The surface this binder has to cover is awkward: greasy patches good for burying hydrophobic side chains lie in the middle of a dense mix of positive and negative charges. A binder needs nonpolar groups that reach the patches and polar groups that answer the charges around them, without setting like against like. The target is a DUF6314 domain-containing protein from Solirubrobacterales bacterium, and the binder is an 83-residue minibinder. Plausible as the binding effects below may be, they are only predictions, and the structures are modelled too.

Target sequence: MTVDPVTYFPGKWTFERKIRDRLAMVDGKAHGTATFTIEGGGLRWLESARLEIGEADTRASRELWIRPDPSVSSGWRVHFDDGRPFHPLELGDGEPEVTHPCRDDLYEGSIAIDGENLFRTSWTVRGPRKDQSIETTYRRISESGSPGLYLTDSRKEI

Starting binder sequence: DDDDDDDIFDVIVRNKGEGLTLTARLTRKQFKKFLLYFSFFGFPPDDPLKEVLAKIRKIKKGKMYRFTFKDGDNITIDIYLEN

On the target, the greasy part includes I19, V26, L51, I53 and F80, while R59, R62, R84, R129 and K130 supply positive charge and D21, D82 and D105 negative. In the starting model, binder strand 2 (residues 19 to 26) ran along the target's strand through R59 and S61, joined largely by backbone hydrogen bonds. Binder helix 1 and the loop after it brought F34, Y37, F40 and F41 to the greasy part. Each candidate below was an edit to the best design so far, the current lead.

The first candidate was L22→Q/F40→V. L22, on strand 2 of the binder, packed against target L51 and A60; F40, in the loop after helix 1, packed on I19. The L22→Q/F40→V variant's predicted affinity for the target decreased, and the starting design stayed the lead. Q22 kept only A60, and V40 made just a slight contact with I19. Both edits cut nonpolar contact, which probably contributed, though the pair cannot be separated.

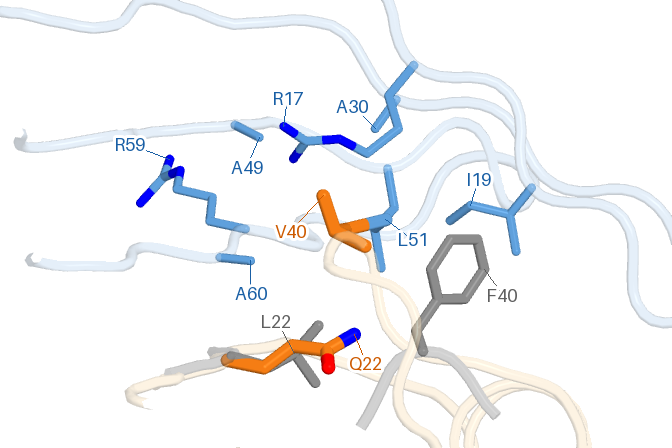
L22→Q and F40→V near target residues I19, L51 and A60, with the old side chains in gray, the new ones in orange and the target in blue. Each close-up shows one of several predicted models, with close polar atoms joined by dashes; the text counts only contacts that most of the models share.

The next candidate was K16→R/Y37→H. K16, in the loop before strand 2, came only lightly near D81, while Y37, just past helix 1, packed on G28 and I53. Once K16→R/Y37→H was made, the predicted interaction with the target was strengthened, and both edits were carried forward. The binder settled into a shifted pose. The backbone of R16 now hydrogen-bonded to R84, H37 had no lasting contact, and F40 gained packing on D27. E18 gave up its salt bridge with R62 and its packing on F80 for a hydrogen bond and packing with Y107. With so much moving at once, the contacts do not show which edit helped.

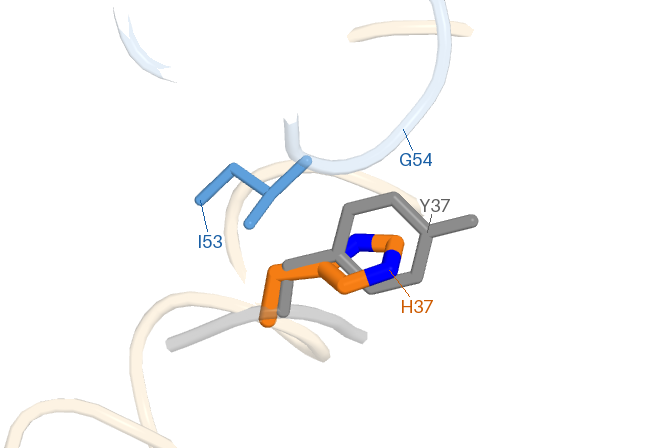
Y37→H near target residues I53 and G54.

L22→V/G72→P came next. L22 still packed on L51 and A60, and G72, in a loop near the binder's far end, only grazed C102 and R103. This candidate was worth a look because it was not predicted to move binding to the target much; the lead stayed as it was. V22 held L51 but let go of A60, P72 had no steady contact, and F34 gained packing on T58. Valine is smaller than leucine but still nonpolar, which may be why L51 was kept.

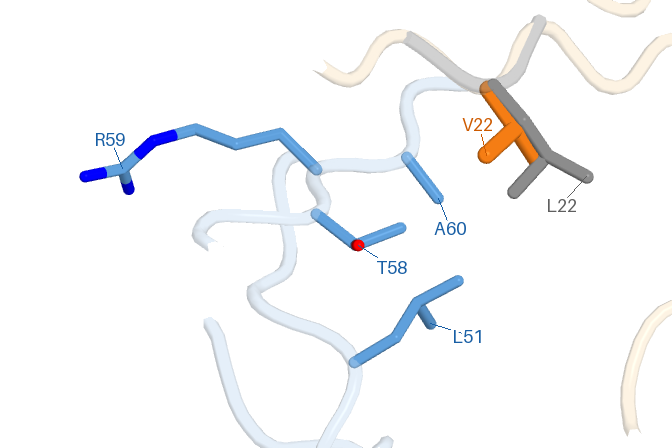
L22→V near target residues L51, T58, R59 and A60.

The following candidate was N15→Y/G42→H. N15, on strand 1, had no steady contact with the target, and G42, in the loop after helix 1, lay lightly against K130 and Q132. Predicted outcome of N15→Y/G42→H: it destabilized the complex with the target, and neither edit was kept. Y15 still touched nothing lasting, and H42 made only light contact with K130. Elsewhere, binder D73 lost its salt bridge with K130, and losing that pairing of opposite charges may explain the drop.

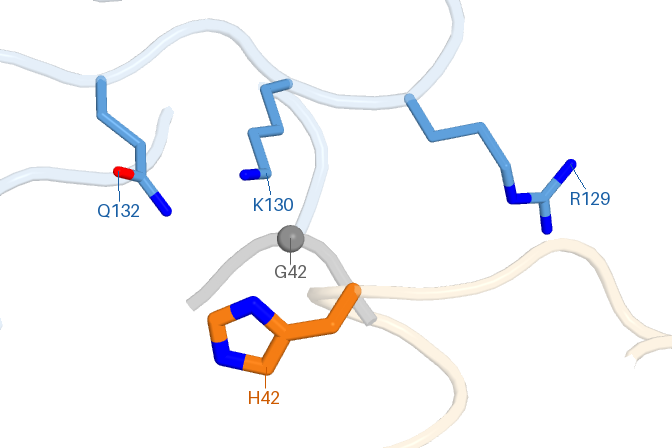
G42→H near target residues R129, K130 and Q132.

Then came E18→G/T23→H. In the current lead, E18 hydrogen-bonded to and packed on Y107, while T23, on strand 2, was tied backbone to backbone to R59. This was a candidate predicted to worsen binding, so it was set aside. H23 kept the backbone pairing, but G18 had only faint contact with R62 and F80. Glycine has no side chain to hold Y107, a likely part of the loss, although T23→H was not tested apart from it.

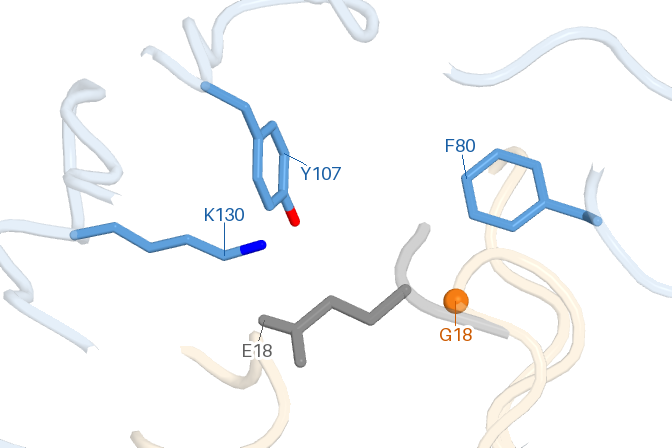
E18→G near target residues F80, Y107 and K130.

E18→Q/L22→V returned to two of these positions. E18 was bonded to and packed on Y107, and L22 packed on L51 and A60. The E18→Q/L22→V variant's predicted affinity for the target increased, and it became the current lead. Q18 kept the hydrogen bond to Y107 without the packing, and V22 kept L51 without A60. On paper that is less contact, so the contacts do not explain the gain, nor can it be assigned to one edit.

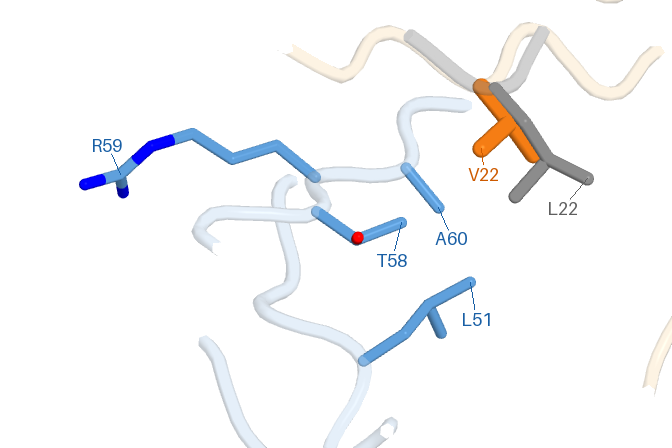
L22→V near target residues L51, T58, R59 and A60.

The next candidate, Q18→E/D73→S, put glutamate back at 18. Q18 hydrogen-bonded to Y107, and D73, in the loop near C102, lay lightly against that residue and K130. Once Q18→E/D73→S was made, the predicted interaction with the target was undermined, and the lead stood. E18 packed on F80 instead of bonding to Y107, and S73 had no steady contact. The lost hydrogen bond is a plausible cause, but the two edits came together.

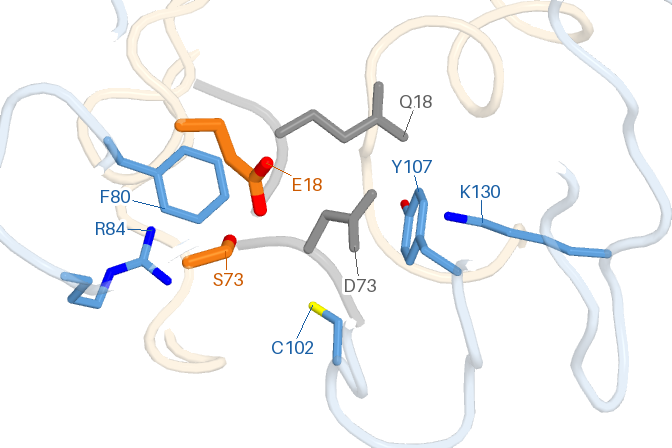
Q18→E and D73→S near target residues F80, C102, Y107 and K130.

Q18→E/P44→Q tried the same glutamate with a different partner. Q18 again held Y107, and P44, in the loop after helix 1, had no steady contact. The candidate was worth a look because it left predicted binding to the target about where it was, and the lead was not replaced. E18 now bonded to and packed on Y107 and formed a salt bridge with K130, while Q44 hydrogen-bonded to and packed on R129. Why these added contacts brought no gain is not clear from the model.

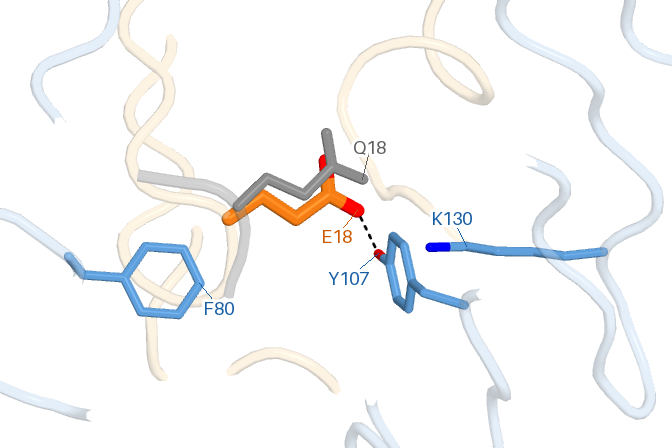
Q18→E near target residues F80, Y107 and K130.

T21→H was tried alone. T21, on strand 2, paired backbone to backbone with S61. Predicted outcome of T21→H: a destabilized complex with the target, so threonine stayed. H21 kept that pairing, and K33 gained packing on I53, but R16 lost its salt bridge with D82, along with its closeness to the like-charged R84, and F40 lost V26. Losing the salt bridge may account for part of the drop.

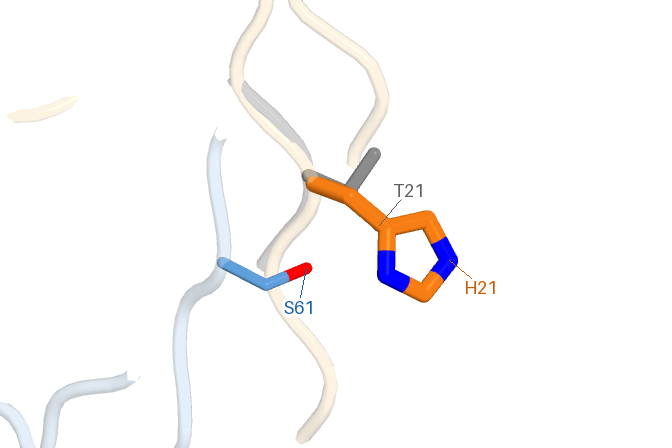
T21→H near target residue S61.

K33→M/F41→I followed. K33, on helix 1, sat lightly by I53 and G54, and F41, in the loop after it, packed on L51. This was a candidate that tended to leave predicted binding alone, and the lead did not change. M33 stayed lightly by I53, and I41 had no steady contact. D73 gained a hydrogen bond to Y107 but came close to D105, which has the same charge. The bond may have offset the loss at L51.

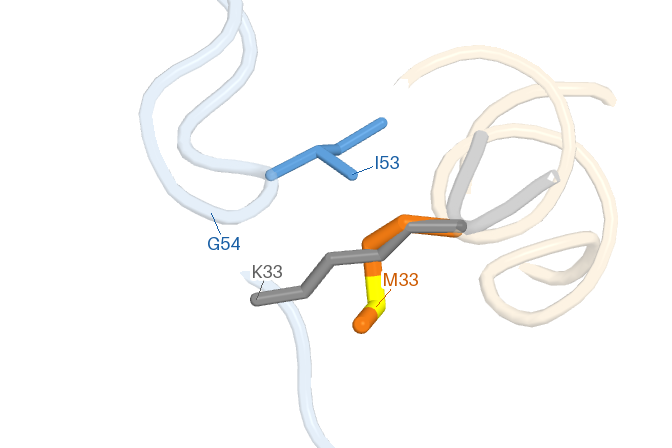
K33→M near target residues I53 and G54.

In F40→V/D73→M, F40 started out packed on I19, V26, D27 and G28, and D73 lay lightly against C102 and K130. The variant's predicted affinity for the target was maintained, and neither edit was carried forward. V40 packed on the same four residues, and M73 had light contact with C102, Y107 and K130. Valine is smaller but still nonpolar, which probably helped it keep its place.

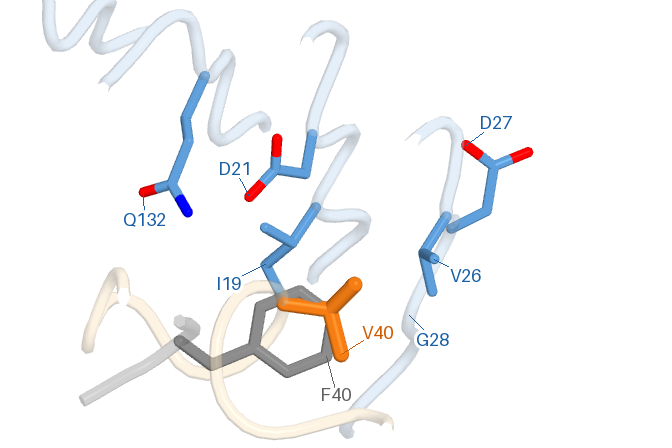
F40→V near target residues I19, V26, D27 and G28.

L20→V/P44→M changed strand 2 and the loop together. L20 had slight contact with A60, S61 and R62, and P44 had nothing steady. Once L20→V/P44→M was made, the predicted interaction with the target was preserved much as in the current lead, which stayed in place. V20 packed on R62 and M44 on R129, while D73 bonded to Y107 and again came close to D105. The contacts do not show why these additions failed to help.

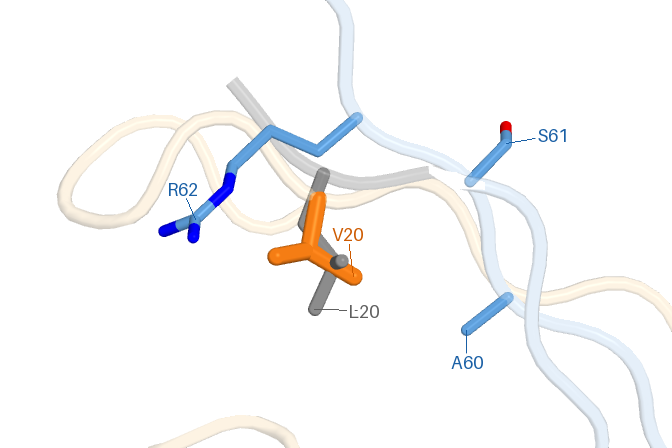
L20→V near target residues A60, S61 and R62.

P44→G was made by itself, at a proline that had no steady contact with the target. It was worth a look because it improved predicted binding to the target, and it became the current lead. G44 lay lightly near D21, R129, K130 and Q132. Nearby, F38 packed on D21, and F40 gained K29 and L51 while losing V26. Glycine is smaller and more flexible than proline, which may have let the loop settle better.

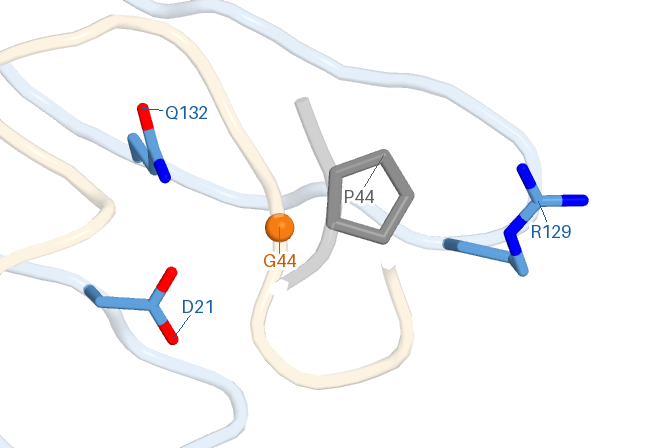
P44→G near target residues D21, R129 and Q132.

L26→Y/F43→V was built on that lead. L26, at the end of strand 2, lightly touched A56 and T58, and the backbone of F43 hydrogen-bonded to Q132. Predicted outcome of L26→Y/F43→V: the complex with the target was destabilized, and the lead held. Y26 packed on A56 and T58 and hydrogen-bonded to T58, and S39 gained hydrogen bonds to D21 and, through its backbone, to Q132. But V43 had no steady contact, V22 moved from L51 to A60, F38 left D21 and F40 left K29. The losses in the loop may have outweighed the gains.

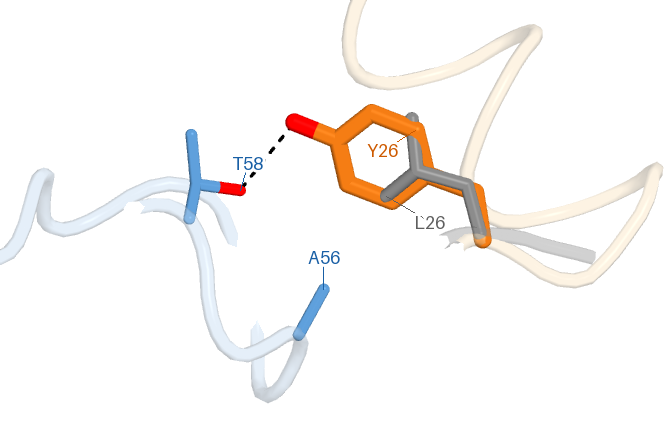
L26→Y near target residues A56 and T58.

G17→A/F41→R came next. The backbone of G17 hydrogen-bonded to H100, and F41 lay lightly on L51. This was a candidate predicted to worsen binding, and it was not kept. A17 had only light contact with F80, H100, C102 and Y107, and R41 with D21 and K130. The backbone of Q18 gained a bond to R62, but F38 lost D21, and F40 lost I19 and G28. Less nonpolar contact around F40 is a likely factor.

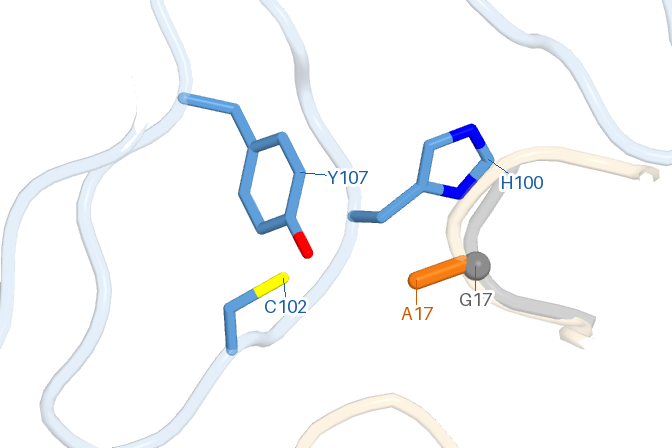
G17→A near target residues H100, C102 and Y107.

S39→N/D73→F changed two polar residues. S39 lightly touched I19, D21 and Q132, and D73 hydrogen-bonded to and packed on Y107, though close to D105. The S39→N/D73→F variant's predicted affinity for the target decreased sharply, and the lead was unchanged. The backbone of N39 bonded to Q132, and F73 packed on C102, D105, Y107 and K130. G17 lost its backbone bond to H100, F38 lost D21 and F40 lost K29. Phenylalanine's side chain cannot replace aspartate's hydrogen bond, which may be part of the reason.

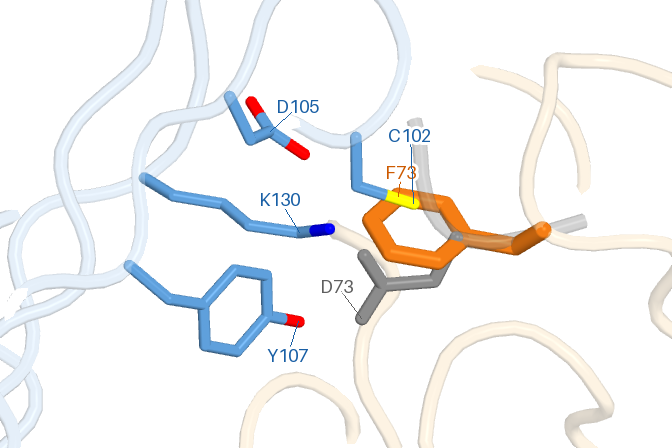
D73→F near target residues C102, D105, Y107 and K130.

The best design overall was therefore the P44→G lead, which differs from the start by K16→R, E18→Q, L22→V, Y37→H and P44→G. It was predicted to bind far better than the starting design.

Final binder sequence: DDDDDDDIFDVIVRNRGQGLTVTARLTRKQFKKFLLHFSFFGFGPDDPLKEVLAKIRKIKKGKMYRFTFKDGDNITIDIYLEN

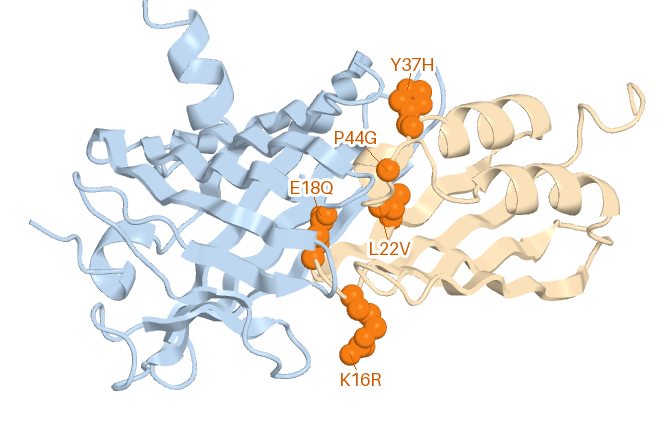
The whole final complex, with the target in pale blue, the binder in pale orange and the side chains that differ from the start as orange spheres.

What this target wants, as far as the predictions go, is a nonpolar core with well-placed polar contacts around it. Position 40 carries much of the core, packing in the final model on I19, G28, K29, L51 and I53. Phenylalanine is the safe choice there; valine held level in one pair and fell in another. Position 22 favors a nonpolar side chain facing L51: valine was carried forward, while glutamine appeared only in a weaker pair. F34, on I53 and T58, was never varied.

Position 18 should be able to hydrogen-bond to Y107. Glutamine is in the best design, but glutamate gave mixed results, so the choice between them is open; glycine is better avoided. An arginine at 16 can pair with D82, though its own share of the gain is unknown. At 73, aspartate is favored for its bond to Y107 despite the nearby D105. Serine and phenylalanine there both came in weaker pairs, and methionine merely held level.

The clearest single-edit lessons are to keep threonine at 21, where histidine was predicted to hurt, and to use glycine at 44, where glutamine and methionine reached R129 without a gain. Above all, the predictions favor judging an edit by what it does to the whole loop after helix 1, since new contacts at one position often came with losses around F38 and F40.